# Mutating a Nanobody Against a DUF3347 Protein

The target was a DUF3347 domain-containing protein from Elizabethkingia.

Target sequence: MLQSTVDNVQTKKQTQTPFSVKEIISSYLSIKNALTKDDGEASAEAAKRLFETLENTNKDTLDQEKKSIFIDIYESMRENADHISTNAGNVEHQREHFALLSRDINDLTDSFGTADLKLYLDFCPMYNKQKGAVWISEKKEIINPYYGPKMSDCGSVKKEL

Starting nanobody, numbered sequentially along the chain: QVQLVESGGGSVQAGGSLRLSCAASGYIFRIYLMGWFRQAPGKEREGVAALIVGVGEAYYADSVKGRFTVSLDNAKNTVYLQMNSLKPEDTALYYCAAVQSVFANWDNPDDYEYWGQGTQVTVSA

Here is the predicted structure of the unmutated complex.
């Protein structure tokens, strides 16, 4: 009798990791830091890591409501990371998607927290024909990823996350 | 589906004040801009004020700068328009509007996805 799949073909311990946003945020910060230096190659490599992190994130451990929220943000993050990762030669195009990705990360921290990272929400009012854009930083000092060295001090801290 | 419900309109004499409210409900996740438009009879709908949700950066039409203040109560998902030193020229139907796109111009009504029904503001001389 029985049993079972007691030993189950898929072990209960294989590769199941708890849901966490820490690696997503850390990969995003690597993209940010590359863009502060106009470094499209480093930006693309960091975005590739973000894309891979998203593909490996186990969203099935979230309850239904949280899973639905995450899936909306996830699809946007994945699309923007893909565009950044495939455009190493075009920092301007990377920055367009980085603006969208920065909104995605802000929404992610709103719903899932900051994984105990100390983060700041920054805003530069001049980017994108003065419509402005946000980014998230691990440093209180303003080092602008949209203009890089050309105008590294554009912006201000709007809140601590 | 997002629903926007305005309140706080009414009649006031010139120099008076009113505060409009716009309560947002439904699927309000990822709304980027919330703002106020107005339309006087025979005129085009024009942007009055808006803010970026979460950031708090606000935009104002030149005609209302210094007199009107837009603000957001995140806990209530409600945006406010405090209107001080009202003039007869401020008489209009005031609309609340919202949009998800980060590419939206704050004062272009064609860029906004969701609209309230409007609340009337009448300023008598």
């Amino acid at each position: 009798m029985l049993q079972s799949t007691v030993d189950n073909v898929q072990t209960k311990k294989q590769t199941q990791t708890p849901f966490s946003v820490k690696e997503i945020i850390s990969s995003y910060l690597s993209i940010k830091n590359a863009l502060t230096k106009d470094d499209g190659e480093a930006s693309a490599e960091a975005a590739k890591r973000l894309f891979e992190t998203l593909e490996n994130t186990n969203k099935d451990t979230l309850d239904q409501e949280k899973k639905s929220i995450f899936i909306d943000i996830y699809e946007s993050m994945r699309e923007n990371a893909d565009h950044i990762s495939t455009n190493a030669g075009n920092v301007e195009h990377q920055r367009e998607h980085f603006a969208l990705l920065s909104r995605d990360i802000n929404d992610l921290t709103d719903s899932f927290g900051t994984a105990d990272l100390k983060l700041y929400l920054d805003f530069c009012p001049m980017y994108n024909k003065q419509k402005g854009a946000v980014w998230i930083s691990e440093k209180k000092e303003i080092i602008n990823p949209y203009y890089g060295p050309k105008m590294s001090d554009c912006g201000s801290v709007k809140k601590e996350l | 589906q997002v629903q926007l419900v305005e309140s706080g309109g009414g009649s006031v004499q010139a120099g008076g004040s009113l505060r409009l409210s716009c309560a947002a409900s439904g699927y309000i996740f990822r709304i980027y801009l919330m703002g106020w438009f107005r339309q006087a009879p025979g005129k085009e709908r024009e942007g009055v004020a808006a803010l970026i949700v979460g950031v708090g950066e606000a935009y104002y039409a030149d005609s209302v700068k210094g007199r009107f203040t837009v603000s957001l109560d995140n806990a209530k998902n409600t945006v406010y328009l405090q209107m001080n030193s009202l003039k007869p020229e401020d008489t209009a139907l005031y609309y609340c509007a919202a949009v998800q796109s980060v590419f939206a111009n704050w004062d272009n009504p064609d860029d906004y996805e969701y609209w309230g029904q409007g609340t009337q503001v009448t300023v008598s001389a």

All structures and outcomes here were computed by a model, and no binding was measured.

## 1. R30G

In the nanobody's CDR1, R30 formed salt bridges with target D104 and D107. It also lay against target R103, despite their like charges, and made a backbone hydrogen bond to it. R30G was predicted to hurt binding severely and was discarded. The model could not place this mutant with confidence, which suggested that arginine's reach to the acidic residues anchored the complex, although glycine may also have loosened the loop.

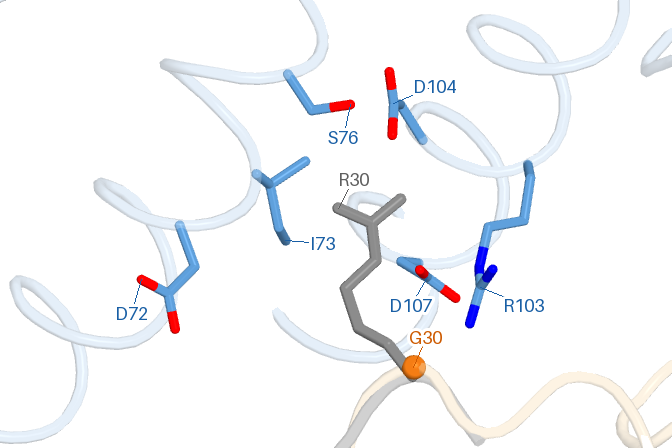
R30G overlaid on the earlier pose near target R103, D104 and D107, with the old side chain gray, the new one orange and target residues blue. These views use one predicted model apiece and draw its polar contacts as dashes; the text follows the consensus of the predictions, so the two can differ.

## 2. F29H

Neighboring F29 rested on the target's helical residues I69, I73 and D107. The F29H mutant was expected to bind far better and became the baseline. Histidine kept only the I69 contact, while nanobody Y27 settled against target D72 and R30 shifted its packing from target R103 to I73. Nanobody F103 lost a backbone hydrogen bond to target K131. A polar ring may have suited this partly acidic surface better than a purely hydrocarbon one.

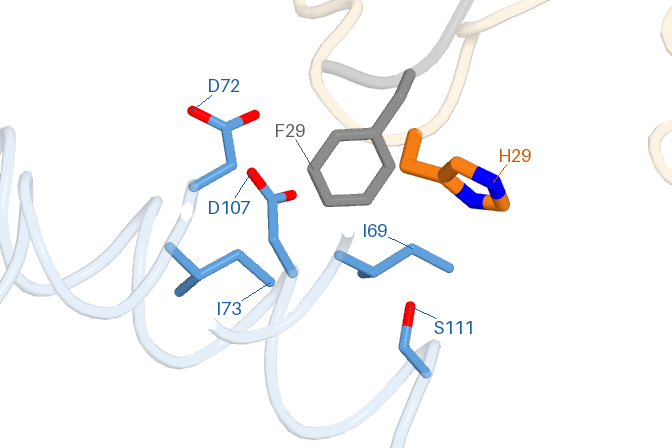
F29H with target I69, D72, I73 and D107.

## 3. V102I

In the baseline's CDR3, V102 leaned on target R103. Relative to that design, V102I gave a much stronger predicted binder and was carried forward. Isoleucine touched target A99, L100 and R103 and made a backbone hydrogen bond to N128, though nanobody Y27 no longer packed against target D72. The extra carbon probably filled out a nonpolar patch on the helix.

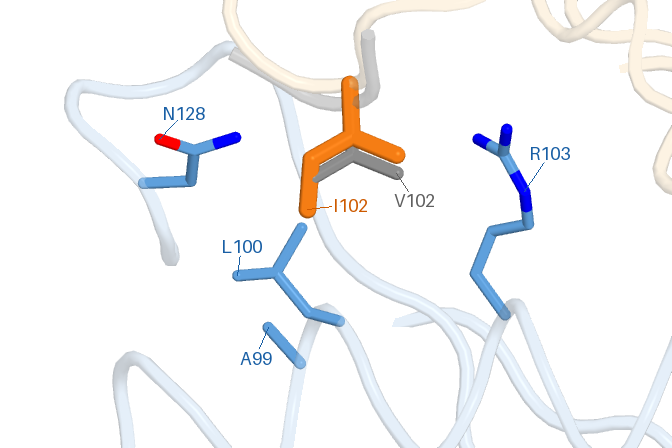
V102I with target A99, L100, R103 and N128.

## 4. Y59L

Y59, in CDR2, hydrogen-bonded to the backbone of target K131. Y59L appeared in the model to weaken binding greatly and was dropped. Leucine found no stable partner, and two distant contacts disappeared: nanobody R30 with target D72, and nanobody Y32 with target R103. Being shorter and lacking a hydroxyl, leucine presumably could not tether this target loop.

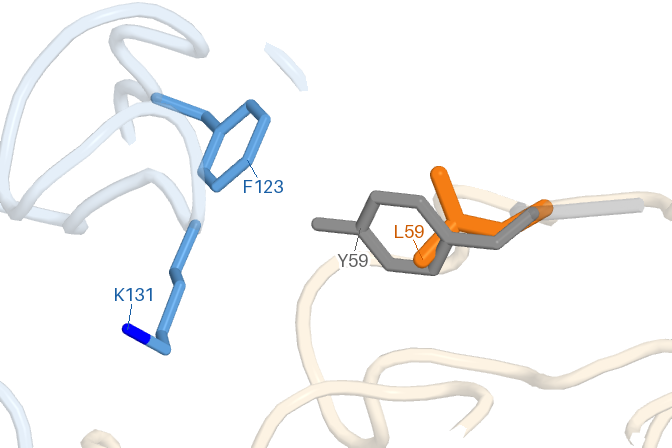
Y59L with target F123 and K131.

## 5. H29F

Nanobody H29 lay against target I69. The reversion H29F was predicted to leave the nanobody far less able to bind, so histidine stayed. Phenylalanine added target I73, but nanobody R30 lost both that residue and its salt bridge to D72, packing on R103 instead. Nanobody Y27 regained packing on target D72, while Y32 lost it on R103. The wholly nonpolar ring may have favored a poorer arrangement of CDR1.

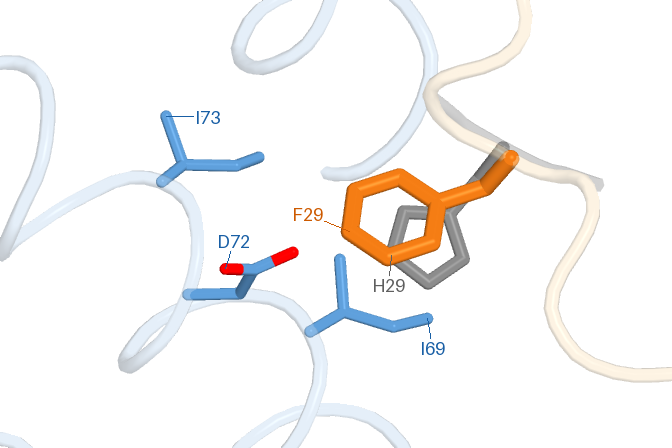
H29F with target I69, D72 and I73.

## 6. G54S

G54, in CDR2, only grazed the target's strand residues L121 and K159. Compared with the baseline, G54S made a better binder in the prediction and was adopted. S54 formed a backbone hydrogen bond with target K159, and nanobody V55 gained contact with target L121. Serine, being less flexible than glycine, may have steadied the loop against the strands.

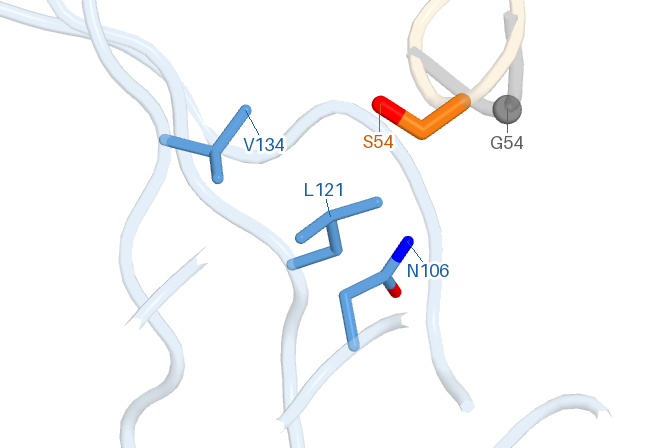
G54S with target N106, L121 and V134.

## 7. N105E

N105, in CDR3, brushed target K131. N105E seemed not to matter for predicted binding and was not kept. Glutamate did form a salt bridge with K131, but pairing with a flexible loop lysine may barely have repaid the cost of displacing water from both charges.

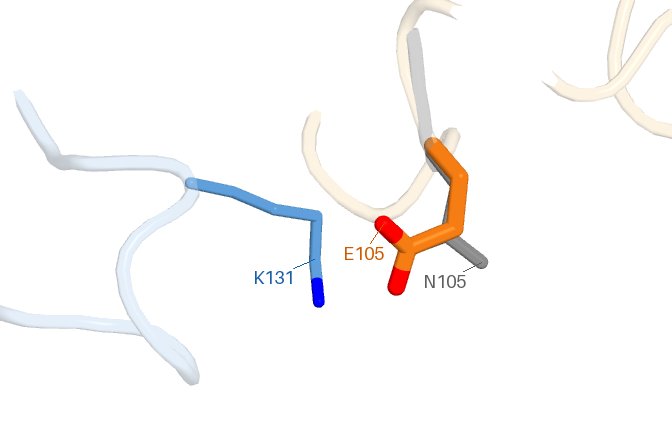
N105E with target K131.

## 8. F103L

The nanobody's CDR3 residue F103 rested on target L100 and N128. The F103L mutant was expected to bind about as well, and the baseline stood. Leucine only skimmed target N128 and K131, suggesting that the ring's packing contributed little.

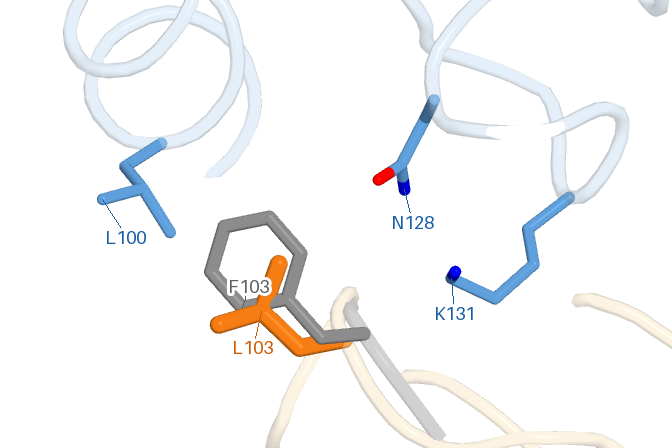
F103L with target L100, N128 and K131.

## 9. N105D

Nanobody N105, with its light touch on target K131, was next changed to aspartate. Against the baseline, N105D gave a roughly equivalent predicted binder and was set aside. Like glutamate, aspartate formed a salt bridge with K131, so this pairing apparently offered little net gain at either side-chain length.

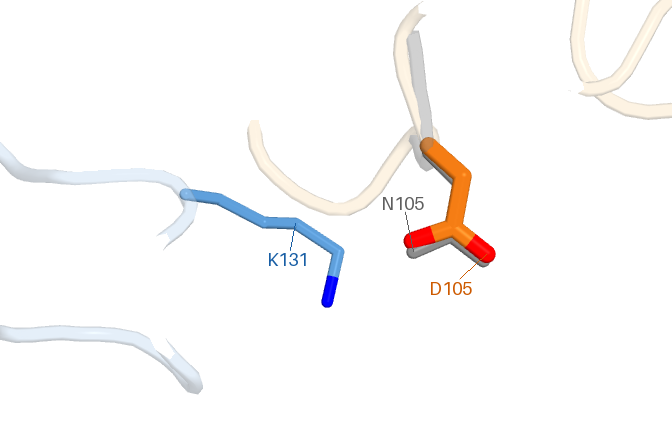
N105D with target K131.

## 10. Y27W

Y27, in CDR1, lay against target D72 and hydrogen-bonded to it. Y27W had little effect on modelled binding and was not retained. Tryptophan still hydrogen-bonded to D72 and spread onto target S68 and I69, while nanobody H29 gained a hydrogen bond to D72 and packing on D72 and I73. The contacts did not explain why these additions brought no benefit.

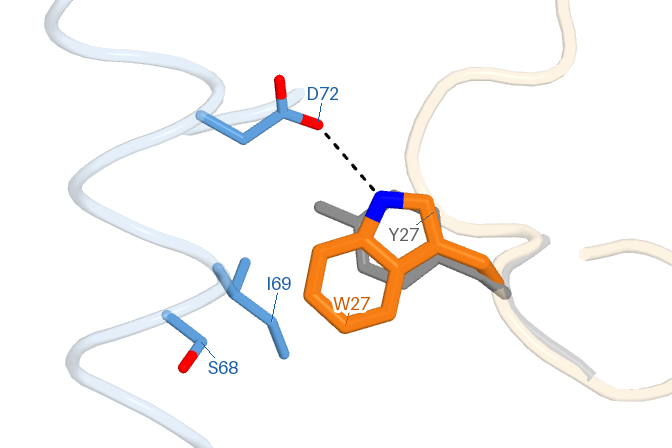
Y27W with target S68, I69 and D72.

## 11. H29Y

Nanobody H29, still resting on target I69, was replaced by tyrosine. The H29Y mutant was predicted to bind about equally well, and histidine remained. Tyrosine kept the I69 contact. Since it is phenylalanine plus a hydroxyl, ring size was unlikely to explain phenylalanine's poor showing. A polar group, which histidine and tyrosine share, was the more plausible requirement.

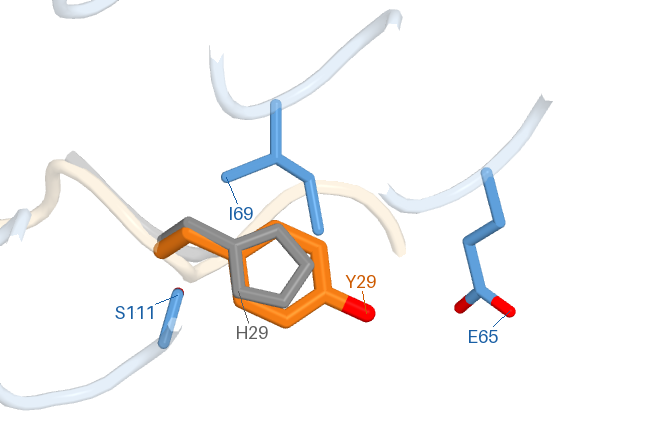
H29Y with target E65, I69 and S111.

## 12. S54T

Nanobody S54 made a backbone hydrogen bond with target K159. Relative to the baseline, S54T gave a poorer predicted binder and was rejected. Threonine lost that bond and pressed against target N106 instead. Its added methyl group may have nudged the loop out of position at a site with room for serine but not for branching.

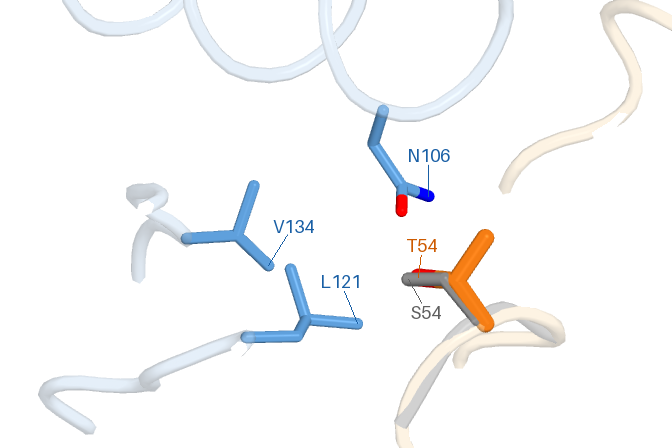
S54T with target N106, L121 and V134.

## 13. Y32G

Y32, in CDR1, lay against target R103. Y32G was computed to impair binding and was not kept. Glycine scarcely reached R103, and the backbone hydrogen bond from nanobody I102 to target N128 gave way to one from F103 to target K131. Aromatic rings pair well with arginine, and removing this one probably cost that support and let CDR3 shift.

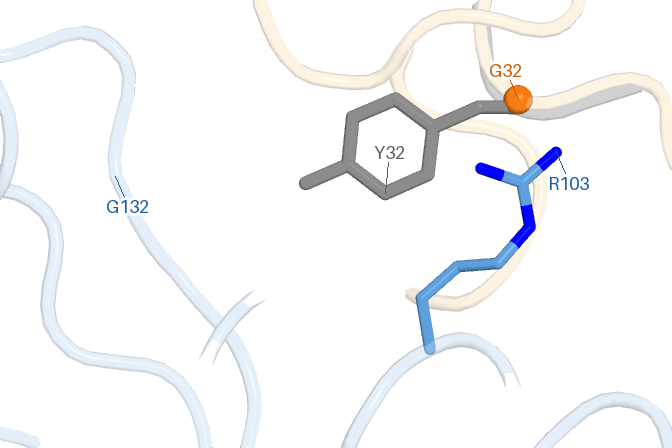
Y32G with target R103 and G132.

## 14. F103M

Nanobody F103, which touched target L100 and N128, was changed to methionine. The F103M mutant was expected to be about as able to bind, so the baseline held. Methionine made only glancing contact with target L100, N128 and K131. Together with the leucine result, this implied that the position did not need an aromatic ring.

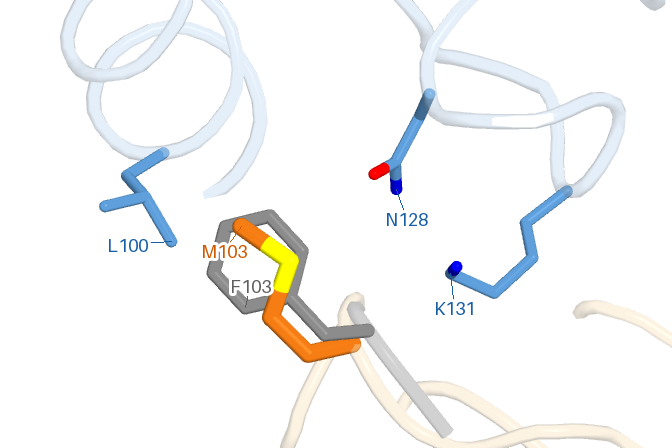
F103M with target L100, N128 and K131.

## 15. Y27N

Nanobody Y27, packed and hydrogen-bonded against target D72, was shortened to asparagine. Compared with the baseline, Y27N yielded a similar predicted binder and was not adopted. Asparagine hardly reached D72, but nanobody H29 took up both kinds of contact with it. H29 had also engaged D72 in the tryptophan mutant, and its ability to step in may explain the tolerance at position 27.

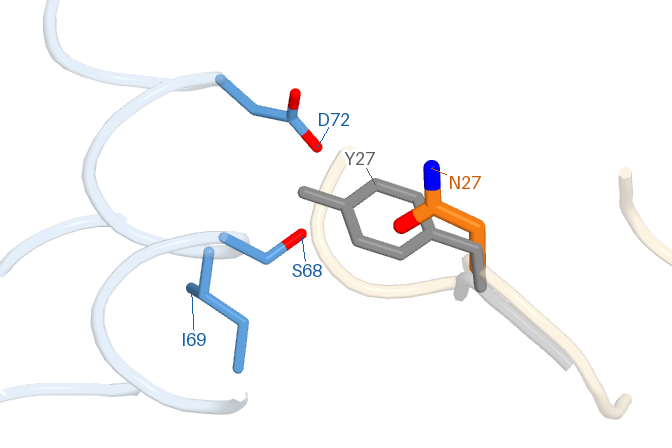
Y27N with target S68, I69 and D72.

## 16. E57K

E57, in CDR2, lay on target F123 and formed a salt bridge with K158. E57K was predicted to damage binding heavily and was discarded. No reliable pose emerged for this mutant. Reversing the charge most likely turned attraction to K158 into repulsion.

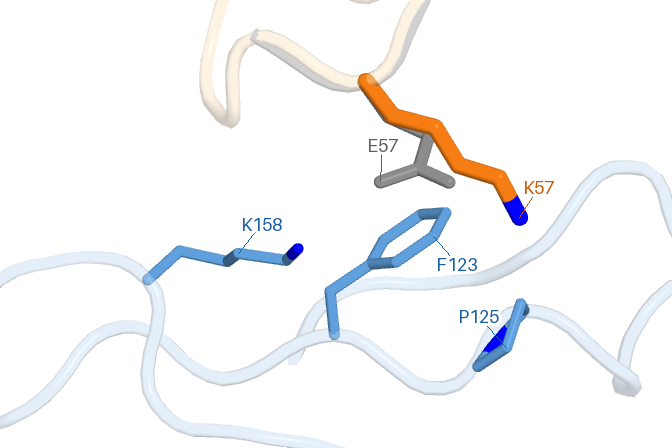
E57K overlaid on the earlier pose, with target F123, P125 and K158.

## The resulting design

The best design overall was F29H + G54S + V102I. It was predicted to bind far better than the starting nanobody, with a confidently modelled interface.

Final sequence: QVQLVESGGGSVQAGGSLRLSCAASGYIHRIYLMGWFRQAPGKEREGVAALIVSVGEAYYADSVKGRFTVSLDNAKNTVYLQMNSLKPEDTALYYCAAVQSIFANWDNPDDYEYWGQGTQVTVSA

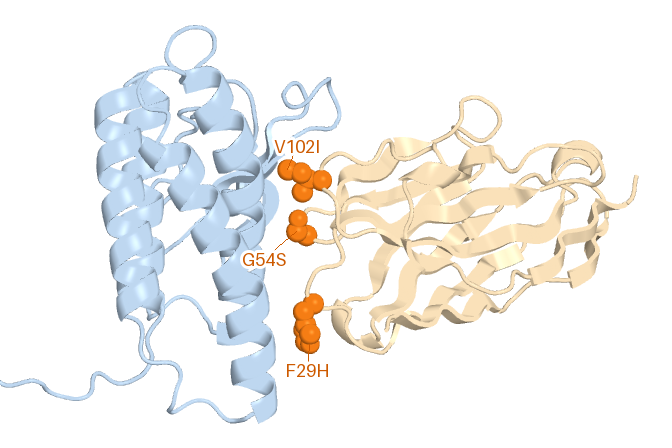
The final complex, with the target pale blue, the nanobody pale orange and the side chains that differ from the start as orange spheres.

## What this target wants from a binder

The predictions favored three polar anchors on the nanobody: arginine at 30 for target D72, D104 and D107, glutamate at 57 for target K158, and tyrosine at 59 for the backbone of target K131.

Along the target's helices, they favored isoleucine at nanobody position 102 against A99, L100 and R103, tyrosine at 32 against R103, and a ring with a polar group, histidine or tyrosine, at 29 beside I69. On the strands, serine was preferred at nanobody position 54, next to K159. Nanobody I52 and V55 covered target F123, and Q100 made a backbone hydrogen bond with target R103, but these three were never varied.

The changes to avoid, by these predictions, were glycine at 30 or 32, phenylalanine at 29, threonine at 54, a positive charge at 57 and leucine at 59. Nanobody positions 27, 103 and 105 tolerated every substitution tried, and neither extra packing at 27 nor a new salt bridge at 105 improved predicted binding.